Nanobody design against a TIGR04255 family protein

The target is a TIGR04255 family protein from the Terrabacteria group: MGRTYTHPPIVEAVCEFRLSPETQWDLAIPGLLYETLRDRFPHRESRLLPELGIEQSQEGIRQEIRTSERILFFAEDRRMFIQVGPRLIAVNCLKPYPTWTQFKPIIAQTWQSLINTVVVKGIDRIGLRYINQINLA

The starting nanobody, numbered sequentially along its chain: QVQLVESGGGLVQAGGTLKLSCAASGSISSFNYLAWYRQAPGKQRELVASIIFDFLTSYADSVKGRFTISKDNAENTLYLRMNSLKPEDTAVYYCKASLSSGSSSLTYWGQGTQVTVSS

In silico complex, binder last:
Amino acid sequence: MGRTYTHPPIVEAVCEFRLSPETQWDLAIPGLLYETLRDRFPHRESRLLPELGIEQSQEGIRQEIRTSERILFFAEDRRMFIQVGPRLIAVNCLKPYPTWTQFKPIIAQTWQSLINTVVVKGIDRIGLRYINQINLA
Amino acid sequence: QVQLVESGGGLVQAGGTLKLSCAASGSISSFNYLAWYRQAPGKQRELVASIIFDFLTSYADSVKGRFTISKDNAENTLYLRMNSLKPEDTAVYYCKASLSSGSSSLTYWGQGTQVTVSS
């Protein structure tokens, strides 16, 4: 099984936090988050990104497709970056994948920045996603 | 298919201590998000404390320094130790457990346990 070069697999490690709708989120929050994260993630960019979510609960399976504006904070090497959207923050790393020992401190820093900036009223979703490169030979 | 059952609630005087338990019917170590929420009469359910990936904790400002979240993987139980209780802590307390796998997630809620703090 493999993918063509015209459609390369996205290869990244992602840890994502989606906050509940009750969480107050306004236009200042991405800037406030940037100020706490800029030492490690100095380069900002904006993106409009599509997103597919699949959720299974006691009530069943839910699928949705949406687009959302994201502000990205890149590290100098542009391999590691933070995504910020409405009530959403994620830690991302492109190949080579970080070890858990490398990824964990960054997740912790990002989480601490979030809870110091936003009064979190709840967490709707926490995601850990890998998009694997299937043909590694 | 996992059930969560809270216990340990009750009536306590202000300044008192309670320890809530949330027993899981499956392995609690499988979940990457464990939390206590509470809901007072006429109010929205609110996050009280959470453990994420076994190393990220958070507490609502109103409970910091008084409440401690913890878990015991061998007993498959999530705990909330509540010290220095105030009448404002009166609520039904719910545990929540979530597991993410790829792009999907599973979420379970307990039925709740009543905590009443008298002045």

All structures and outcomes here are computed predictions, and none has been checked by experiment.

1. The first design applies L56W/S104Y to the starting sequence, our initial template. In the binder's CDR2, Leu56 rests against target Phe17, Ala108 and Trp111, while CDR3 Ser104 has no steady partner. Once the mutations are made, the binder is predicted to grip more loosely than the template. Trp56 touches target Ile107 and Ala108 but not Phe17 or Trp111. The binder's Phe55 loses Ile107 and Ala108, and its Ser58 loses Trp111. Tyr104 reaches target Ile54, and new hydrogen bonds form to target Ile126 and Gln58, apparently without making up for the disturbed packing. The template stays.

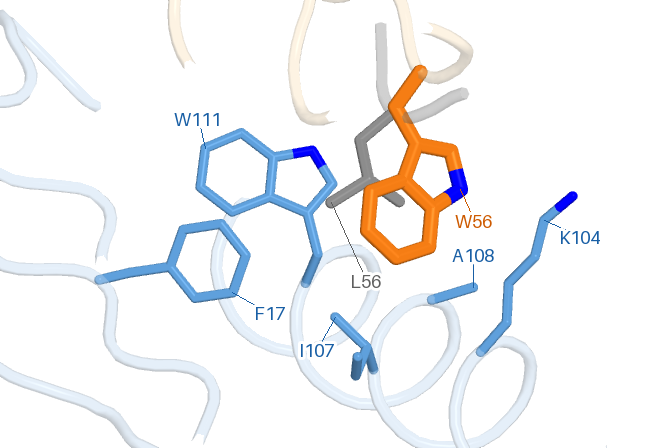
L56W near target Phe17, Ile107, Ala108 and Trp111, with the old side chain gray, the new one orange and target residues blue. Throughout, dashed lines are the polar contacts of just the one model drawn; some don't hold up in repeat predictions, and the text doesn't count them.

2. Next is F53Y/S104V. The binder's Phe53, in CDR2, lies against target Cys15, Trp100 and Ile126, and its Ser104 is free. Introduced together, these mutations give a predicted affinity that is about the same, so neither is kept. Tyr53 retains Ile126, gives up Cys15 and Trp100, touches target Leu128 and hydrogen-bonds to its backbone. Val104 finds no lasting contact. The added hydroxyl plausibly trades some nonpolar packing for a polar bond of similar worth.

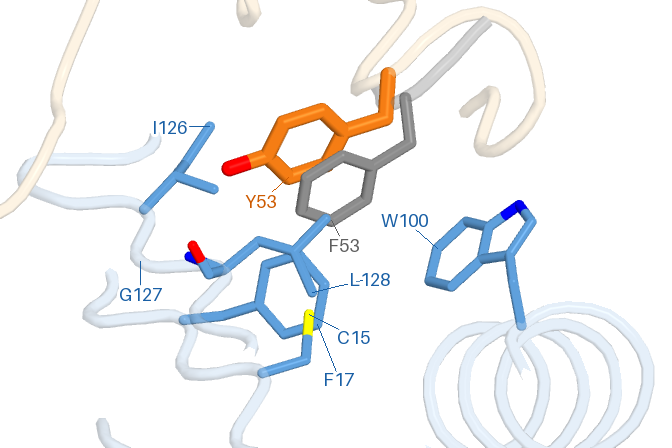
F53Y among target Cys15, Phe17, Trp100, Ile126 and Leu128.

3. S50F/S104D replaces the binder's CDR2 Ser50, which only grazes target Trp111, and the free Ser104. The prediction for this design is no real change from the template, which stands. Phe50 meets target Trp111 and Val120, and Asp104 brushes target Arg125. The binder also shifts, separating its Phe53 from target Cys15, Ser58 from Trp111, and Ser100 from the Ile126 backbone. What the new ring gains may be spent in making room for it.

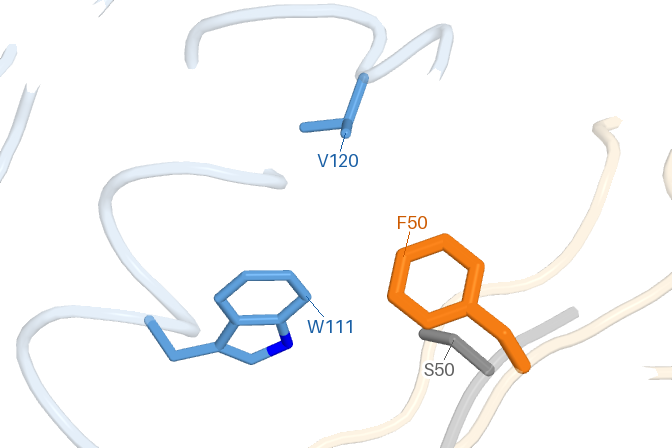
S50F beside target Trp111 and Val120.

4. F53D/F55L/S103Q alters both CDR2 phenylalanines and the binder's unengaged CDR3 Ser103. Phe53 touches target Cys15, Trp100 and Ile126, while Phe55 lies along a target helix at Trp100, Lys104, Ile107 and Ala108. Carrying these mutations, the binder is expected to bind far less readily, and the design is dropped. It cannot be placed reliably, so there are no new contacts to read. Burying aspartate among nonpolar groups is a likely cost, though the other mutations may contribute.

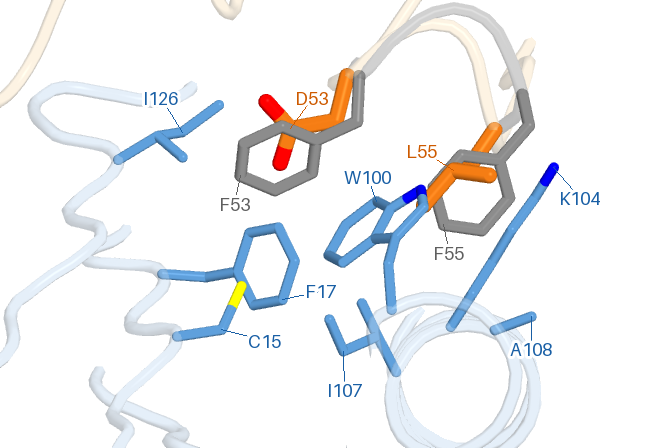
F53D/F55L laid onto the template's pose, near target Cys15, Phe17, Trp100, Lys104, Ile107, Ala108 and Ile126.

5. Now L56W is taken alone, replacing the binder leucine that touches target Phe17, Ala108 and Trp111. With this mutation made, the modelled grip is far looser than the template's, and leucine stays. As in design 1, Trp56 sits against target Ile107 and Ala108, and the binder's Phe55 loses both. The indole seems too bulky for the leucine's place and takes over part of its neighbor's instead. The comparison also suggests that S104Y softened the loss in design 1.

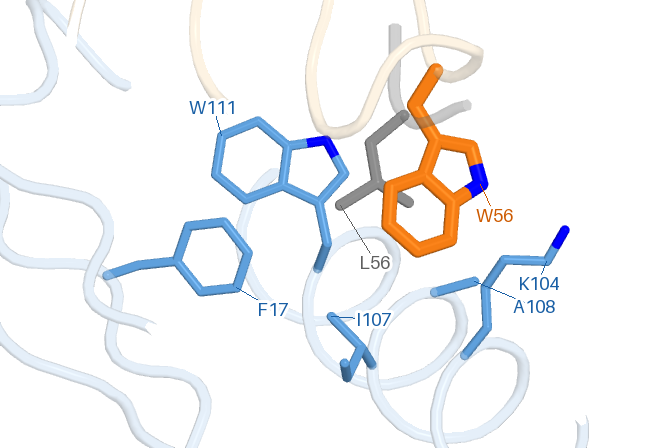
L56W with target Phe17, Lys104, Ile107, Ala108 and Trp111.

6. In Y33V/G102Y, the binder's CDR1 Tyr33 starts against target Ile123 and Ile126, and its CDR3 Gly102 just reaches target Arg129. Introduced into the binder, the pair leaves computed affinity roughly conserved, and the template is unchanged. Val33 holds only Ile126, while the binder's Ile52 picks up Ile123. Tyr102 lies against target Glu16 and Arg129. A loss at one site may offset a gain at the other, or both may matter little.

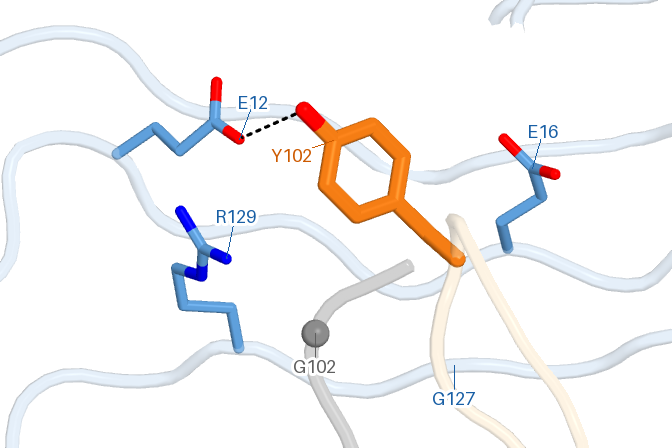
G102Y near target Glu12, Glu16, Gly127 and Arg129, with the old binder laid onto the new pose.

7. G102E mutates only that binder glycine at the fringe of target Arg129. Here the prediction is an improvement on the template. Glu102 leans on Arg129, forms a salt bridge with it, and makes a backbone hydrogen bond to target Arg125. These gains appear to outweigh the like charge of nearby target Glu16 and the lost contacts of binder Phe53 with Cys15 and Ser58 with Trp111. This design becomes the template.

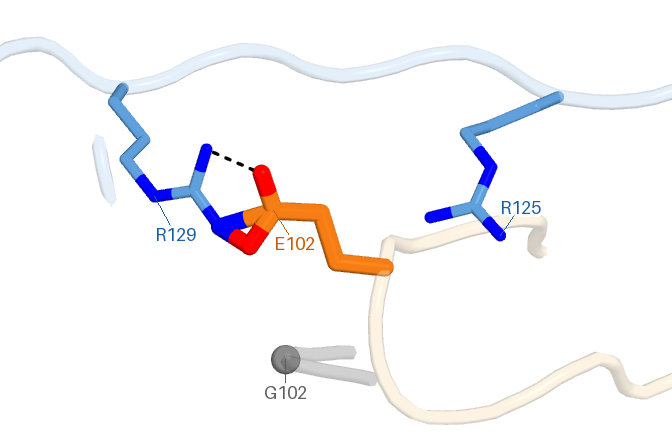
G102E with target Arg125 and Arg129, the old binder laid onto the new pose.

8. F55W/L56Y/S103H enlarges the binder's Phe55, which covers target Trp100, Lys104, Ile107 and Ala108, and its Leu56, which now meets Phe17, Ile107, Ala108 and Trp111. Binder Ser103 has no steady contact. So modified, the binder is predicted to bind much less readily, and the template is retained. No dependable complex emerges. Crowding against the helix would agree with design 5, but no single mutation can be blamed.

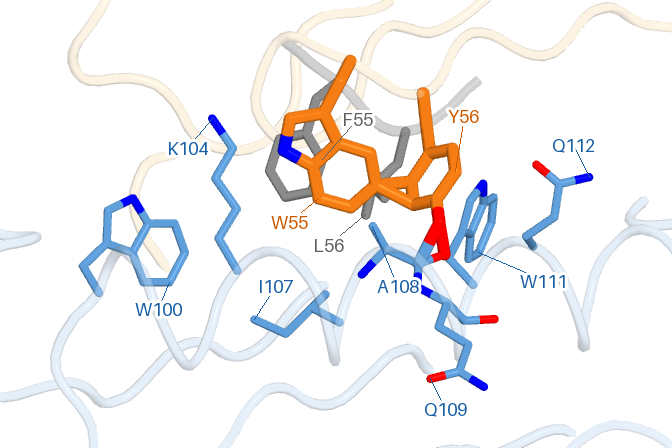
L56Y/F55W near target Trp100, Lys104, Ile107, Ala108 and Trp111.

9. Consider S58N/S101T/E102D. The binder's CDR2 Ser58 touches target Ile115, its Ser101 skims target Arg125 and Ile126, and its Glu102 pairs with Arg129. Once these mutations are in, the binder is expected to hold the target far more loosely, so they are discarded. Its position is too uncertain to show contacts. Aspartate's shorter reach or threonine's branching could upset CDR3, but both ideas are conjecture.

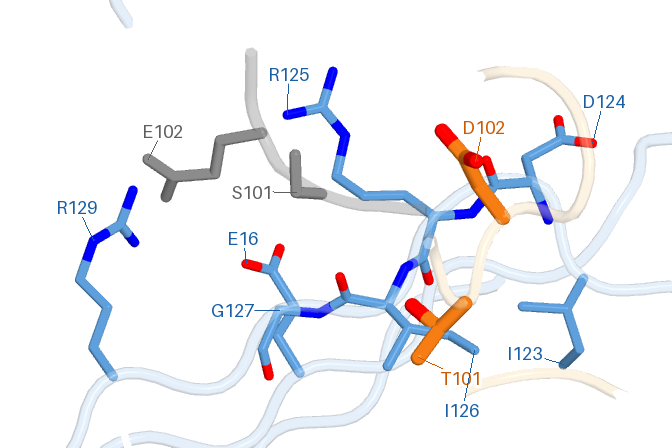
E102D/S101T laid onto the template's pose, near target Glu16, Arg125, Ile126 and Arg129.

10. Y33R/I52L changes binder residues that share target Ile123 and Ile126, with CDR2 Ile52 also touching target Phe17 and Trp111. Together the mutations give a predicted affinity that is severely compromised, and neither is adopted. Again there is no trustworthy placement. Arginine brings charge to a nonpolar patch and leucine moves the side chain's branch point, either of which might spoil the fit.

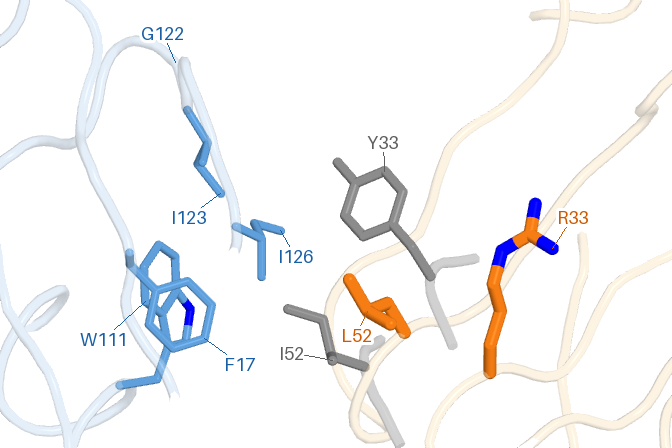
I52L/Y33R near target Phe17, Trp111, Ile123 and Ile126.

11. S104H/S105T replaces adjacent CDR3 serines of the binder, neither steadily in touch with the target. The computed result is a step up from the template. His104 only brushes target Arg125, whereas Thr105 hydrogen-bonds to Arg125 and to the backbone of target Asp124. The binder's Ser100 now nestles against target Ile126, and its Ser101 pairs with that residue backbone to backbone. CDR3 seems better seated along the target strand, although the mutations' shares cannot be separated. Both enter the template.

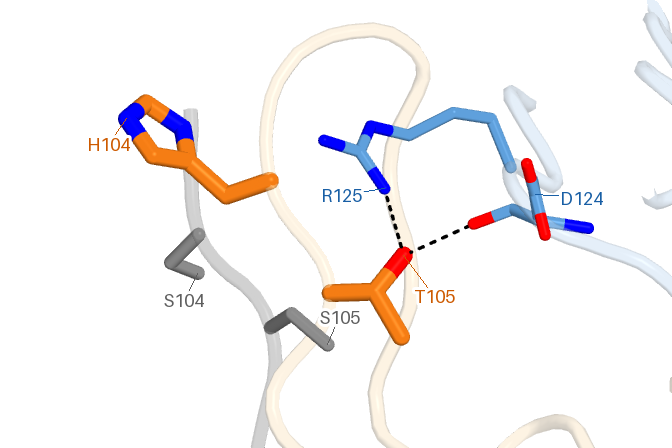
S105T/S104H beside target Asp124 and Arg125.

12. S58G removes the binder side chain that rests on target Ile115. With glycine here, the binder is predicted to bind less readily, so serine is kept. Gly58 makes only glancing contact with target Trp111 and Ile115. Even a small side chain appears useful against this helix, and glycine's flexibility may add a cost.

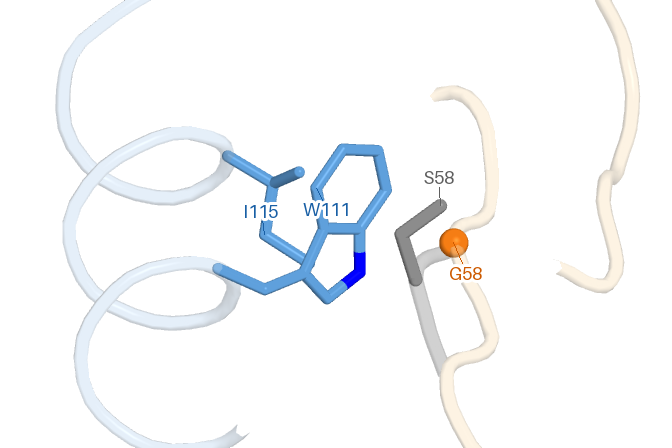
S58G next to target Trp111 and Ile115.

13. I52V/S98T trims the binder's Ile52, which touches target Phe17, Trp111 and Ile126, and mutates CDR3 Ser98, which has no steady partner. Once both are made, the modelled grip is about as tight as before, and the template holds. Val52 keeps only Ile126, Thr98 stays unengaged, and the backbone bond from binder Ser101 to Ile126 disappears. These losses do not explain the even result.

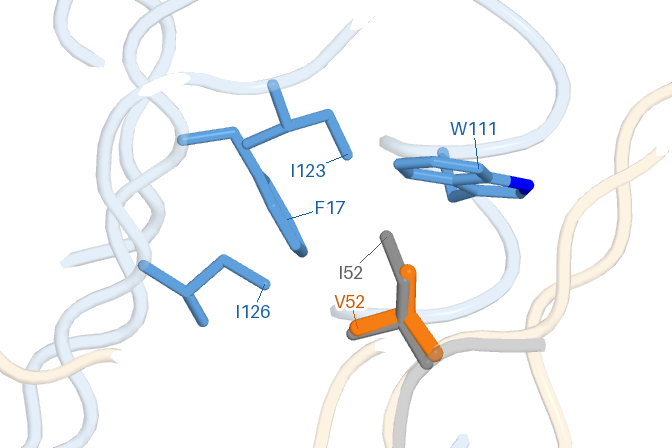
I52V with target Phe17, Trp111, Ile123 and Ile126.

14. I52V/S58N/S103E combines the same trim with mutations at binder Ser58, against target Ile115, and binder Ser103, now skirting target Arg125. Introduced into the template, the set sharply reduces predicted affinity and is not carried forward. No reliable pose is found. Since I52V was tolerated in design 13, suspicion falls on the other mutations or on the combination.

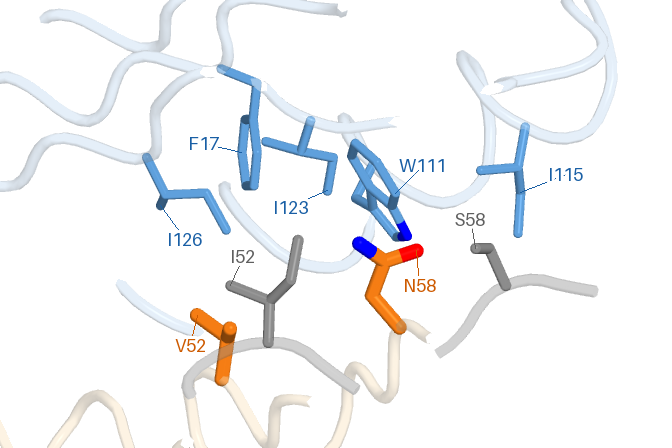
I52V/S58N near target Phe17, Trp111, Ile115, Ile123 and Ile126.

15. I52V/F53L/S58N lies wholly in CDR2. The binder's Ile52 touches target Phe17, Trp111 and Ile126, its Phe53 now meets Cys15, Phe17, Ile126 and Leu128, and its Ser58 rests on Ile115. This design is predicted to improve on the template, and replaces it. Val52 keeps the isoleucine's partners, Leu53 holds Phe17 and Ile126, and Asn58 stays on Ile115, while binder Ser101 loses its backbone bond to Ile126. The contacts offer no clear reason for the gain, though smaller nonpolar side chains may settle together more easily. Design 14 differs only in having Phe53 and Glu103, so I52V/S58N evidently depends on its context.

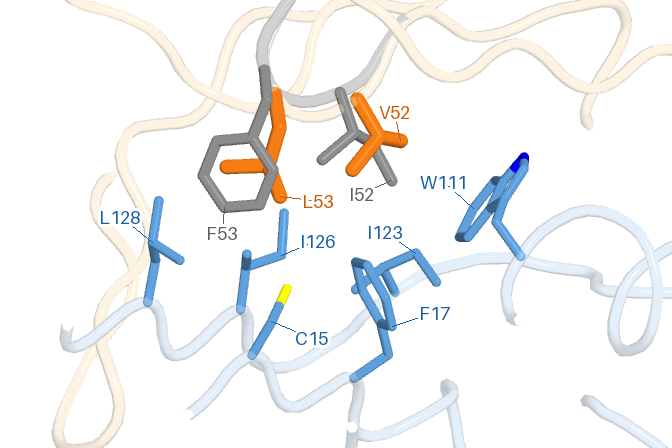
F53L/I52V among target Cys15, Phe17, Trp111, Ile126 and Leu128.

The best design overall carries I52V/F53L/S58N/G102E/S104H/S105T. It has a confidently modelled interface and is predicted to bind far better than the starting nanobody.

Its sequence is: QVQLVESGGGLVQAGGTLKLSCAASGSISSFNYLAWYRQAPGKQRELVASIVLDFLTNYADSVKGRFTISKDNAENTLYLRMNSLKPEDTAVYYCKASLSSESHTLTYWGQGTQVTVSS

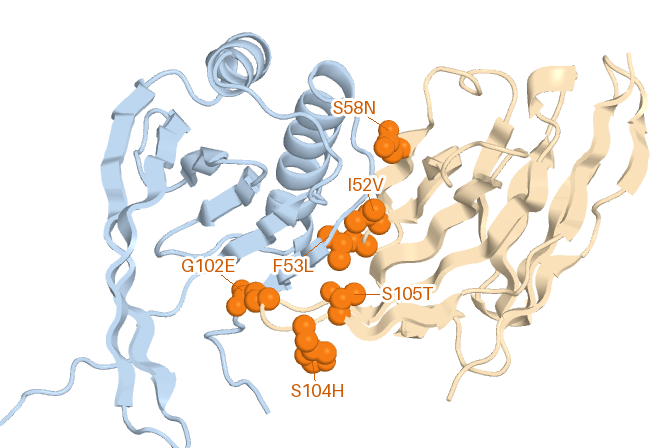
The final complex, with the target pale blue, the binder pale orange and the side chains that differ from the start as orange spheres.

For this target, the predictions favor nonpolar side chains of measured size against the patch formed by its helices and strands. Binder Phe55 covers target Trp100, Lys104, Ile107 and Ala108, and binder Leu56 fits against Phe17, Ala108 and Trp111. Compact Val52 and Leu53 gather around target Phe17 and Ile126, with binder Tyr33 covering Ile123 and Ile126. Binder position 58 needs a side chain against target Ile115, either serine or, in a suitable context, asparagine.

Along the target strand from Asp124 to Arg129, the predictions favor hydrogen bonding from CDR3, supplied in the final design by Ser100, Ser103 and Thr105. Glutamate is favored at binder position 102, although in the final model it rests on target Gly127 and no longer shows the Arg129 salt bridge.

The clearest things to avoid in the binder are tryptophan at 56 and glycine at 58. Charge at 33 or 53, larger rings at 55 and 56 together, and aspartate at 102 also warrant caution, but that evidence comes only from combined mutations.